Antibody substitutions against a Chamaesiphon DUF4926 protein

The target is a DUF4926 domain-containing protein from an unclassified Chamaesiphon, possibly a single domain of it. The site consists mostly of strands, where glutamates lie among nonpolar side chains, with a few loop residues alongside.

Target sequence: MKNPELFDVIELLIDLPAHSLCAGDRGAICEEYGNSQYEVEFTNSDGESIALVALSIDSFVIVWRSASKTWVPIAEKIQAILSALPEDNLSKVFEFARSVHNERISA

Starting antibody Fv: VH: EVQLVESGGGLMRPGGSLKLSCAASGFTINDYAMSWVRQTPEKRLEWVAYIFRGTNNKYYADTEKGRFTISRDNAKNTLYLQLSSLKIEDTAMYYCVRHQKKGPITYYWGQGTSVTVSS VL: DIKMTQSPSSMYASLGERVTFTCKASQDINDFLSWFQQRPGKSPKTLIYRASNLKDGVPSRFSGSGSGQDYSLTISSLEYEDMGVYFCLQSYAAPYTFGGGTKLELK

Predicted structure:
């Protein structure tokens, strides 16, 4: 799992209600603080900054890499999320994945 | 050596406009996030505007009013603050601030330029 | 906006005395707090960053503590040169906001 770099695009894994942001909202890395903390800028559809927040790497997943100008494949995003989960949560993910697999076969 | 020298302040009437400058030396201005911070006559510090390193993205404390615009000229290594529709409450010492966010977090402040808005 | 409440607003103290200033945030700011000293007629300068880290060149009589919403700056033995106004700043989320300041005066 590669560390976030400046100008990478991230997607939130948590809600930030004090900033009117939800899980799934996207922002850009604009500074690195060290100790796995990053400053992230969130913008509206007009490109205006609506939030600028210091976030732990645990709060987001990288969706676009600025250095290579490539989107992160969905499998890699899933792996990044899973690598930080405790065993109980991994079991829930396995059950859901099995359910999705069974649904594909039923369709 | 890092230096920030503000200029362009003065005495203005309400409704006027003024452009402040901050000449930077000892570093490349585009490599750092930059801010304008003002200090009121009551000594209260207020963060006014922020420009991101390496981009033209900006954040304003008073964005709903649209009265202030931060910008930089990389060729002149200079930061600007355009003040428009000035109010008496904009009276303050205006400081140019360079952010250092990696390693020891610190701020490099200029000496300030004074803006007085009076009728 | 994150409100920073600083107390006391002013304080009289004697040389050699131990003094403590407090700064309370309206929400958790995850140690993204700096302390500044502003001597009469000068620009502010950083004393403490990330709540408890002493900036190089700052005398060891200064220390910072706290976490979450509650932070303190302590001067262990007051010296004449310590006169001035002290500010806290949160840089967790924009707009970055300062406390109201504590003016420190000799008795």
């Amino acid at each position: 799992m590669k560390n976030p770099e400046l100008f990478d695009v991230i997607e939130l894994l948590i809600d930030l209600p004090a900033h009117s942001l939800c899980a799934g909202d996207r922002g850009a890395i604009c500074e690195e603080y060290g100790n796995s903390q990053y400053e992230v800028e969130f913008t509206n559809s007009d490109g205006e900054s609506i939030a600028l927040v210091a976030l732990s790497i645990d709060s987001f997943v990288i969706v676009w890499r600025s250095a290579s100008k490539t989107w992160v494949p969905i499998a890699e995003k899933i792996q990044a999320i899973l690598s930080a989960l405790p065993e109980d949560n991994l079991s829930k993910v396995f059950e859901f994945a099995r359910s999705v697999h069974n649904e594909r076969i039923s369709a | 050596e890092v230096q920030l020298v503000e200029s362009g302040g003065g005495l203005m009437r309400p409704g006027g406009s003024l452009k402040l400058s901050c000449a930077a030396s000892g570093f490349t201005i585009n490599d750092y996030a930059m801010s304008w911070v003002r200090q009121t006559p009551e000594k209260r510090l207020e963060w006014v505007a922020y420009i991101f390193r390496g981009t033209n993205n900006k954040y304003y404390a008073d964005t709903e009013k649209g009265r202030f615009t931060i910008s930089r000229d990389n060729a002149k290594n200079t930061l600007y603050l355009q003040l428009s529709s000035l109010k008496i409450e904009d009276t303050a010492m205006y400081y140019c601030v360079r952010h250092q966010k990696k390693g020891p977090i610190t701020y490099y402040w200029g000496q300030g330029t004074s803006v007085t808005v009076s009728s | 906006d994150i409100k920073m409440t600083q107390s006391p607003s002013s304080m009289y103290a004697s040389l050699g005395e131990r003094v403590t200033f407090t700064c309370k945030a309206s929400q958790d700011i995850n140690d993204f707090l700096s302390w500044f000293q502003q001597r009469p007629g000068k620009s502010p300068k950083t004393l403490i960053y990330r709540a408890s880290n002493l900036k190089d060149g700052v005398p060891s009589r200064f220390s910072g503590s706290g976490s979450g919403q509650d932070y303190s700056l302590t001067i262990s033995s007051l010296e004449y040169e310590d006169m001035g106004v002290y500010f806290c700043l949160q840089s967790y989320a924009a707009p970055y906001t300062f406390g109201g300041g504590t003016k420190l005066e000799l008795k």

All structures and binding effects described here are computed, not measured. Numbering runs sequentially along each chain rather than by an antibody scheme. Antibody residues are labelled heavy or light, and all others belong to the target.

At the start, heavy CDR-H2 faces the target's Phe7, Cys30, Glu31, Glu39, Glu41 and Ser49 to Leu52. CDR-H3 brings lysines to Glu32 and Glu39, while the light chain meets Tyr33, Gln37 and Leu52 to Ala54. Each trial is compared with the working design, the best one so far.

Trial 1 makes light Y96N in CDR-L3, where the tyrosine hydrogen-bonds to Glu39. Computed binding goes down, and the variant has no reliable pose. Asparagine can form hydrogen bonds, but it is short and has no ring, so it probably leaves space unfilled. The tyrosine stays.

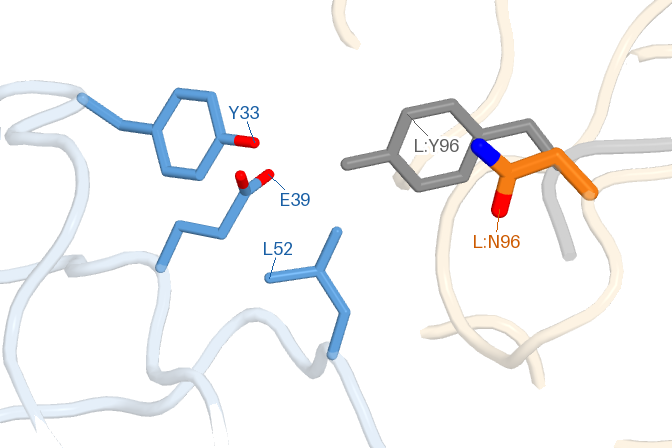
Light Y96N, overlaid on the earlier pose, near Tyr33, Glu39 and Leu52, with the old side chain gray, the new one orange and target residues blue. The close-ups each come from a single predicted structure, whose polar contacts are dashed; a bond that most other predictions lack is treated as absent in the text.

Trial 2, heavy Y50F, changes a CDR-H2 tyrosine that hydrogen-bonds to Glu39 and rests against Leu52. Predicted binding is weaker, with no dependable placement on the target. Since only the hydroxyl is removed, its bond to the carboxylate is likely important. The substitution is dropped.

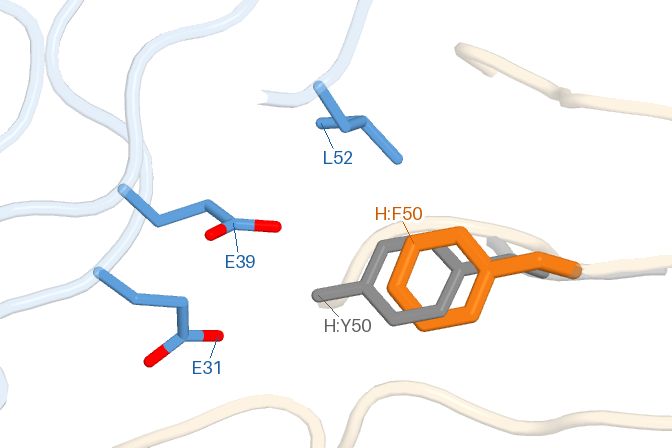
Heavy Y50F with the target's Glu31, Glu39 and Leu52.

Trial 3 combines heavy F52W with light N30R/F32K. Heavy Phe52 touches Cys30, Glu41 and Leu52; in CDR-L1, light Asn30 hydrogen-bonds to Gln37 and light Phe32 lies against Tyr33, Gln37 and Ala54. The set is predicted to destabilize the complex and is discarded. The pose is uncertain, and although crowding by tryptophan or loss of the light-chain ring could contribute, no single substitution can be blamed.

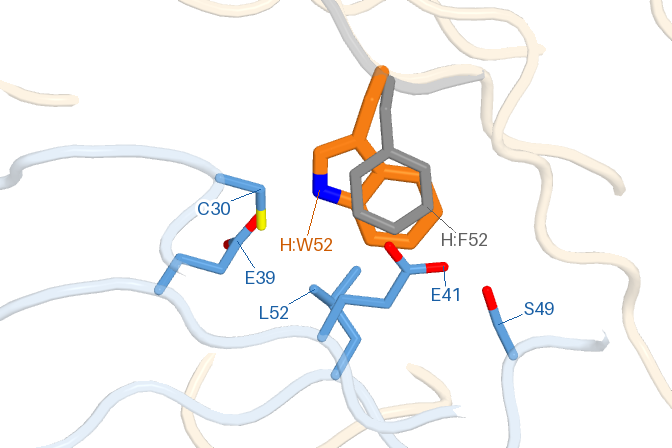
Heavy F52W, overlaid on the earlier pose, with Cys30, Glu39, Glu41, Ser49 and Leu52.

Trial 4 tries heavy Y50H, replacing the tyrosine that contacts Glu39 and Leu52. The variant is predicted to bind more weakly, and its position is poorly defined. Histidine offers a ring and a donor but has less reach. Taken with the phenylalanine result, this suggests a need for a donor at tyrosine's length, and tyrosine remains.

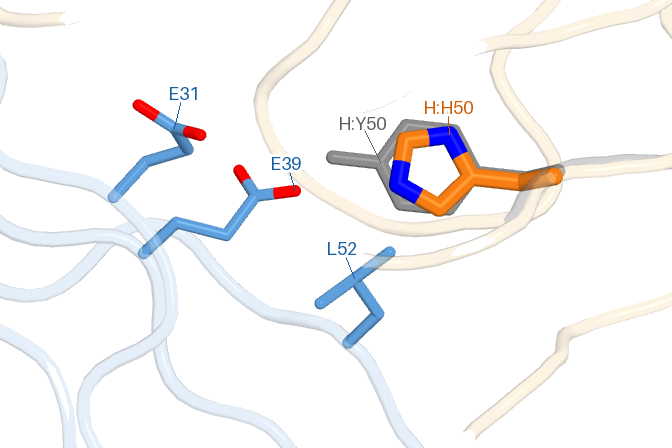
Heavy Y50H beside Glu31, Glu39 and Leu52.

In trial 5, light N30M replaces the asparagine bonded to Gln37. Computed binding is about the same. Methionine makes no lasting target contact, but light Arg50 picks up a hydrogen bond to Gln37, which may compensate. The working design is unchanged.

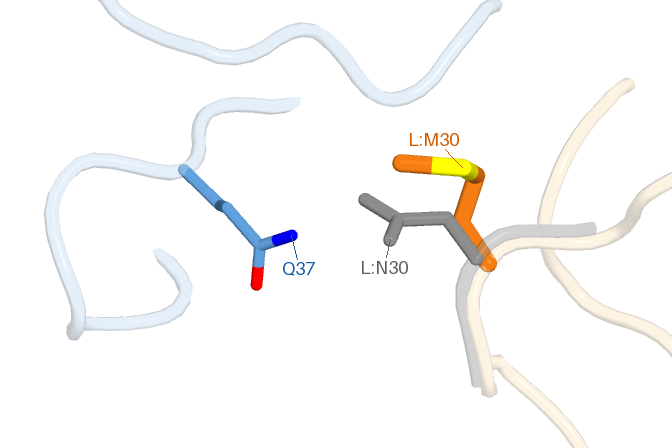
Light N30M and the target's Gln37.

Trial 6 makes heavy F52I alone, where the ring meets Cys30, Glu41 and Leu52. Computed binding goes up, and the variant becomes the working design. Isoleucine keeps Cys30 and Glu41 while giving up Leu52. A compact, branched hydrophobe may fit this space more comfortably than a ring, even though it touches less of the target.

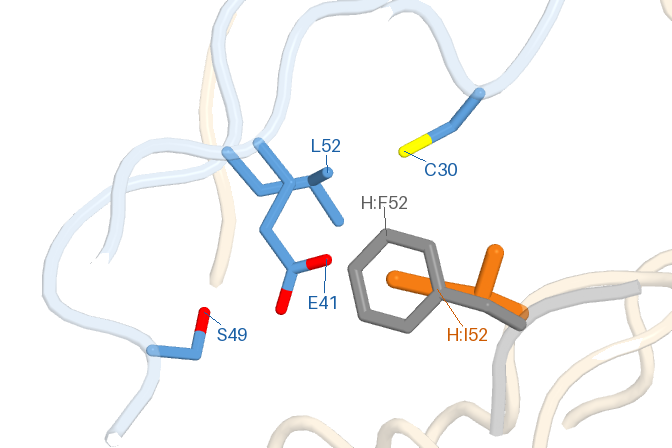
Heavy F52I among Cys30, Glu41, Ser49 and Leu52.

Trial 7, heavy I52H, replaces that isoleucine against Cys30 and Glu41. Predicted binding is far weaker, and no trustworthy pose emerges. Histidine restores a flat ring and adds polar nitrogens, which may be costly to bury where nonpolar side chains served. Isoleucine is retained.

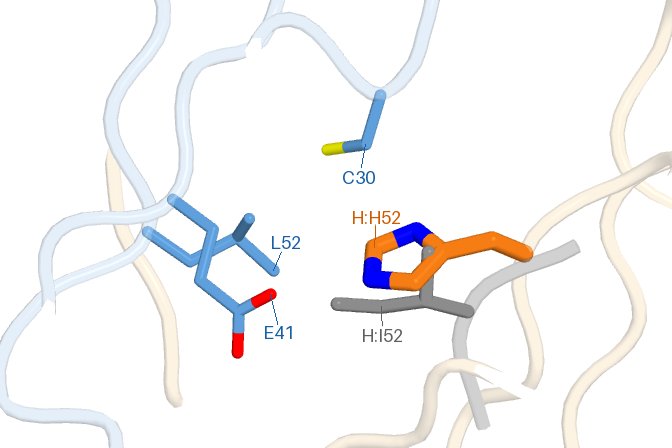
Heavy I52H with Cys30, Glu41 and Leu52.

Trial 8 introduces heavy A33H in CDR-H1, where alanine only grazes Glu31. This is predicted to destabilize the complex. Histidine hydrogen-bonds to the Cys30 backbone and presses against Cys30 and Glu31, but heavy Arg53 and heavy Lys101 lose their packing with Glu31, and heavy Tyr59 loses Leu52. The added bulk seems to displace useful neighbours, so alanine stays.

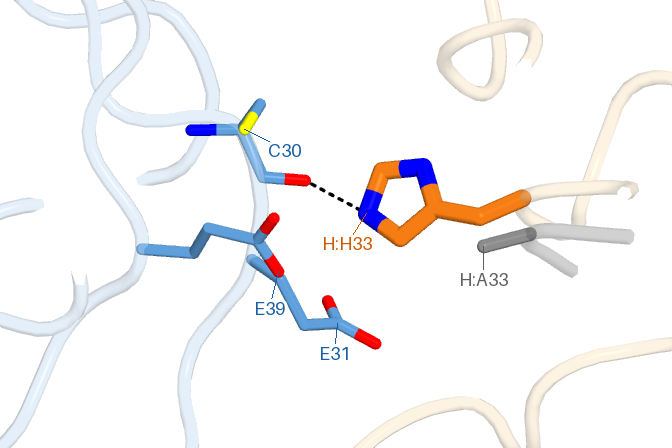
Heavy A33H near Cys30, Glu31 and Glu39.

Trial 9 is heavy Y59N, at a CDR-H2 tyrosine lying against Ala51 and Leu52. Predicted binding is essentially unchanged. Asparagine has no persistent target contact, and heavy Thr55 also loses Phe7. The contacts do not explain the tolerance, though tyrosine may contribute little overall. The substitution is not adopted.

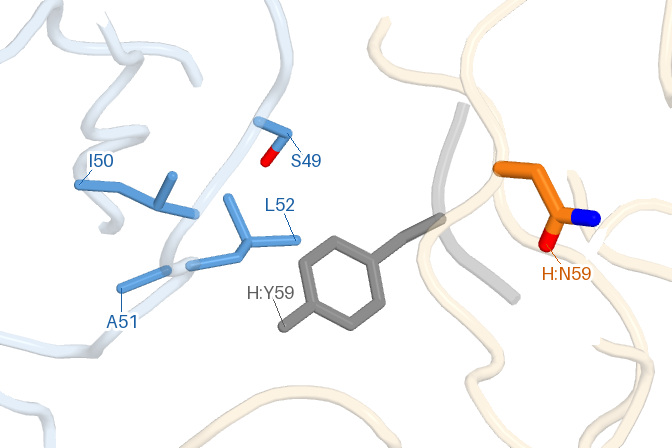
Heavy Y59N opposite Ser49, Ile50, Ala51 and Leu52.

Trial 10 tries heavy Y59F at the same contact with Ala51 and Leu52. The variant is predicted to bind more tightly and is carried forward. Phenylalanine spans Ser49, Ile50, Ala51 and Leu52, although heavy Lys101 loses a hydrogen bond to Tyr33. Without a hydroxyl to accommodate, the ring probably settles better along this largely nonpolar stretch. A polar penalty offsetting tyrosine's packing would also explain why asparagine did about as well as tyrosine.

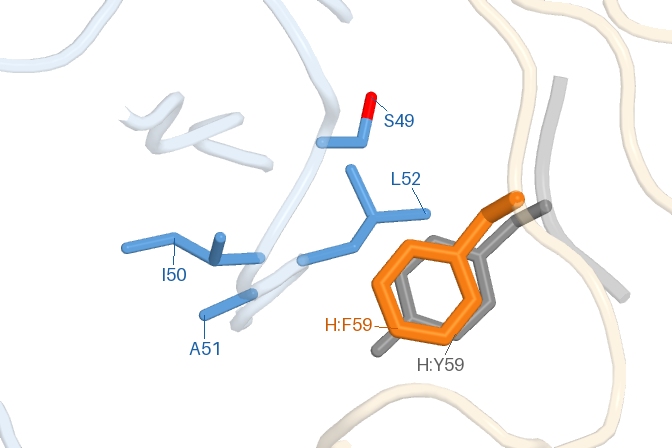
Heavy Y59F along Ser49, Ile50, Ala51 and Leu52.

Trial 11 makes light A94G in CDR-L3, where alanine touches Leu52 and shares a backbone hydrogen bond with it. Computed binding holds about level. Glycine preserves the bond and loses the packing; elsewhere, heavy Lys102 gains a salt bridge to Glu32 and heavy Phe59 loses Ile50. The methyl group appears dispensable, but the working design keeps alanine.

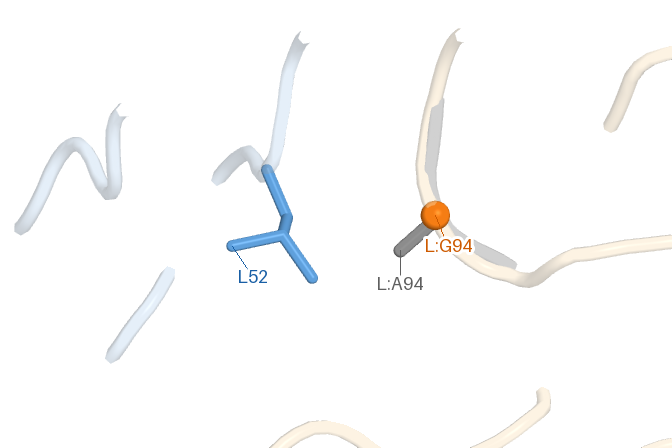
Light A94G next to the target's Leu52.

Trial 12 joins heavy I52F/F59Y with light A94G. Heavy Ile52 contacts Cys30 and Glu41, heavy Phe59 covers Ser49 through Leu52, and light Ala94 meets Leu52. Computed binding goes down, and the set is left behind. Heavy Phe52 and light Tyr96 gain Leu52, light Gly94 keeps its backbone bond, and heavy Tyr59 reaches only Ser49 and Ala51. Since the glycine alone was neutral, reversing the two earlier heavy-chain gains is the likely cause.

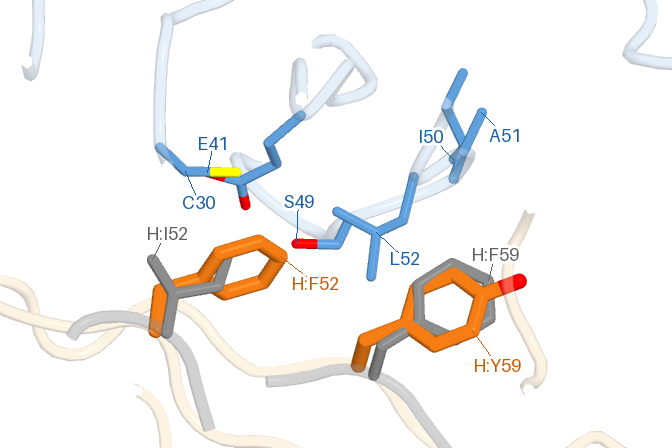
Heavy I52F/F59Y with Cys30, Glu41 and Ser49 through Leu52.

Trial 13 pairs heavy G54R with light A94G. Heavy Gly54, in CDR-H2, has no regular target contact, while light Ala94 touches Leu52 and bonds to its backbone. The pair is predicted to stabilize the complex, and both enter the working design. Arginine lies against Phe7, and the backbone bond to Leu52 persists. Heavy Lys102 gains its salt bridge to Glu32, light Arg50 bonds to Gln37 and light Tyr96 meets Leu52, while heavy Phe59 loses Ile50. Given the neutral result for glycine alone, arginine probably drives the gain: its long side chain suits an aromatic surface, and its charge suits an acidic site.

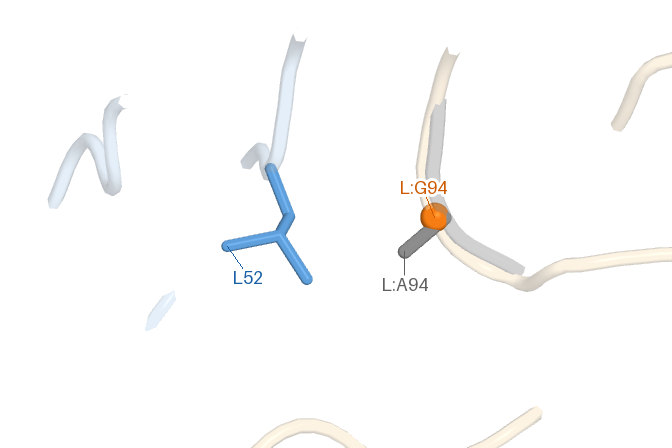
Light A94G beside Leu52 of the target.

Trial 14 combines heavy T55R/N57G with light Y96F. In CDR-H2, heavy Thr55 touches Phe7 and heavy Asn57 contacts and hydrogen-bonds to Glu41; light Tyr96 bonds to Glu39 and touches Leu52. Predicted binding is stronger, and all three are kept. Arginine maintains the Phe7 contact, glycine merely brushes Glu41 and Ser49, and phenylalanine holds Leu52 without the Glu39 bond. Heavy Phe59 takes over the Glu41 contact from heavy Ile52, and heavy Lys101 regains its bond to Tyr33. Hydrogen bonds from the heavy Lys58 backbone to Ser49 and from light Arg50 to Gln37 disappear. Added positive charge or a more flexible loop could help, but the substitutions cannot be credited separately. In this setting light position 96 manages without its hydroxyl, suggesting that asparagine in trial 1 lacked chiefly the ring.

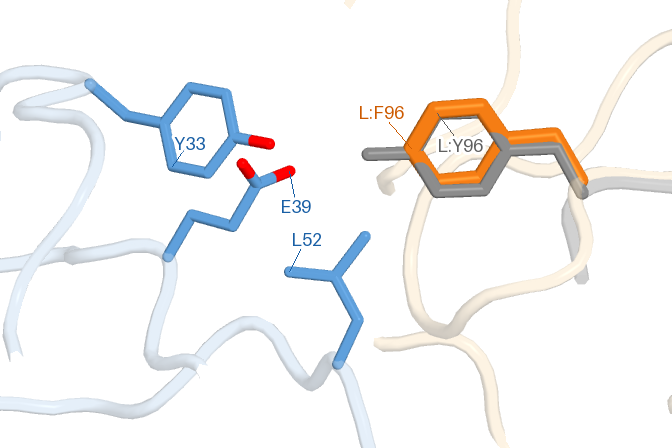
Light Y96F with Tyr33, Glu39 and Leu52.

Trial 15, light Y92I, changes a CDR-L3 tyrosine that covers Val53 and Ala54 and forms a backbone hydrogen bond with Ala54. The variant is predicted to bind more weakly. The backbone bond survives, but the packing is gone, as is a hydrogen bond from light Gln27 to His19. Isoleucine probably cannot cover this surface as a broad ring does, and tyrosine is kept.

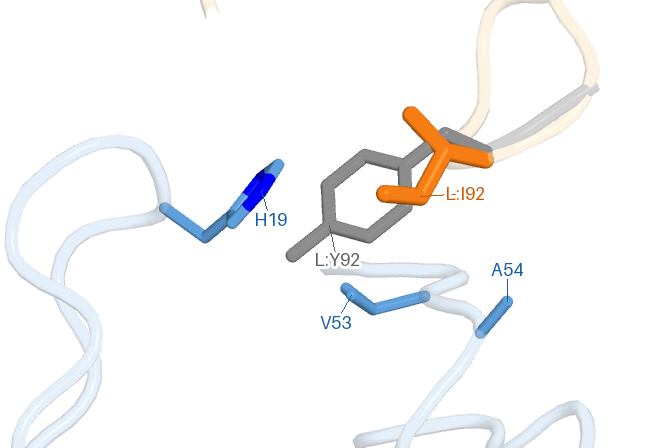
Light Y92I near His19, Val53 and Ala54.

Trial 16 makes heavy K101F in CDR-H3. The lysine runs alongside Glu31 and Tyr33, hydrogen-bonds to Tyr33 and forms a salt bridge with Glu39. Computed binding goes down. Phenylalanine retains the packing, and heavy Tyr50 gains some with Glu39, but both of the lysine's polar links vanish. A positive charge among these glutamates seems worth more than a ring, so lysine remains.

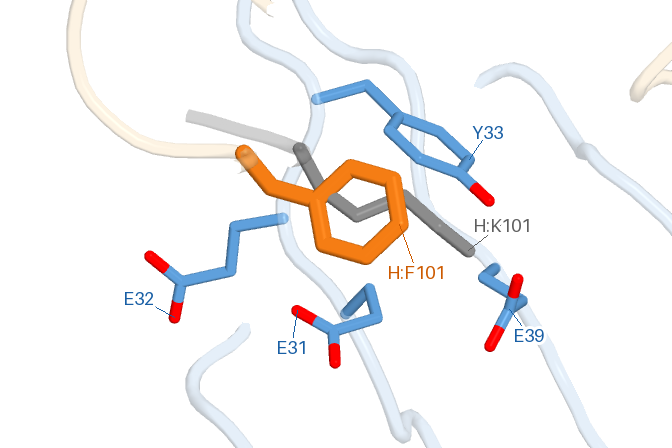
Heavy K101F among Glu31, Glu32, Tyr33 and Glu39.

Trial 17 tests heavy F59Y alone, where phenylalanine now contacts Glu41, Ser49, Ala51 and Leu52. The substitution is predicted to destabilize the complex and is not kept. Tyrosine holds the other three contacts but loses Glu41. As trial 10 suggested, the hydroxyl appears to hinder the ring's fit.

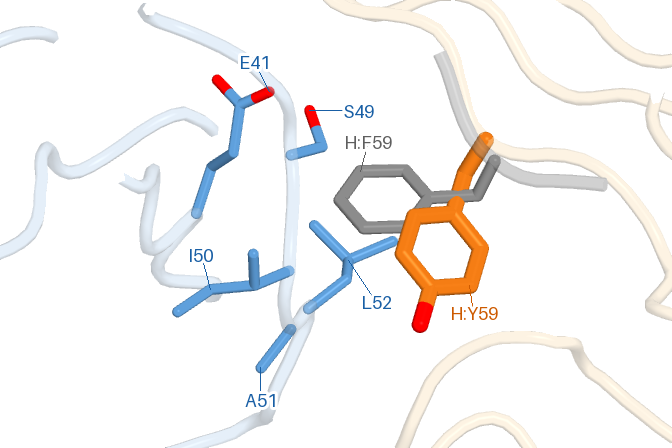
Heavy F59Y with Glu41 and Ser49 through Leu52.

The best design overall is that of trial 14, carrying heavy F52I/G54R/T55R/N57G/Y59F and light A94G/Y96F. Its predicted binding is far stronger than the starting design's, and its interface is modelled with confidence.

Final antibody Fv: VH: EVQLVESGGGLMRPGGSLKLSCAASGFTINDYAMSWVRQTPEKRLEWVAYIIRRRNGKFYADTEKGRFTISRDNAKNTLYLQLSSLKIEDTAMYYCVRHQKKGPITYYWGQGTSVTVSS VL: DIKMTQSPSSMYASLGERVTFTCKASQDINDFLSWFQQRPGKSPKTLIYRASNLKDGVPSRFSGSGSGQDYSLTISSLEYEDMGVYFCLQSYAGPFTFGGGTKLELK

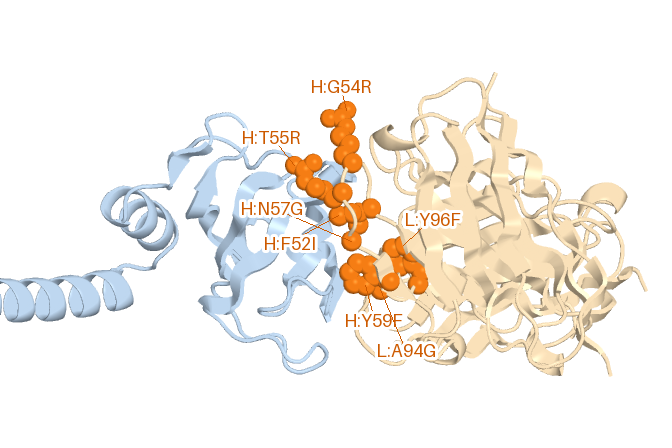
The whole final complex, with the target pale blue, the antibody pale orange and side chains that differ from the start as orange spheres.

The predictions favor a binder that meets the target's glutamates with positive charges and a well-placed donor. Glu39 takes the hydroxyl of heavy Tyr50 and the charge of heavy Lys101, while heavy Arg53 and heavy Lys102 pair with Glu31 and Glu32, though those two were never varied. Arginines at heavy 54 and 55 cover Phe7, each having arrived alongside other substitutions.

Around these, the predictions favor nonpolar side chains of the appropriate shape: isoleucine at heavy 52 against Cys30, phenylalanine at heavy 59 along Ser49 to Leu52, and aromatic rings at light 92 over Val53 and Ala54 and at light 96 beside Leu52. Light Phe32 and heavy Ile105 flank Tyr33. CDR-L3 also makes backbone bonds to Leu52 and Ala54, for which glycine suffices at light 94.

The changes to avoid, on these predictions, are added bulk at heavy 33, rings and especially histidine at heavy 52, a ring hydroxyl at heavy 59, loss of the hydroxyl at heavy 50 or the charge at heavy 101, and removal of the rings at light 92 and 96.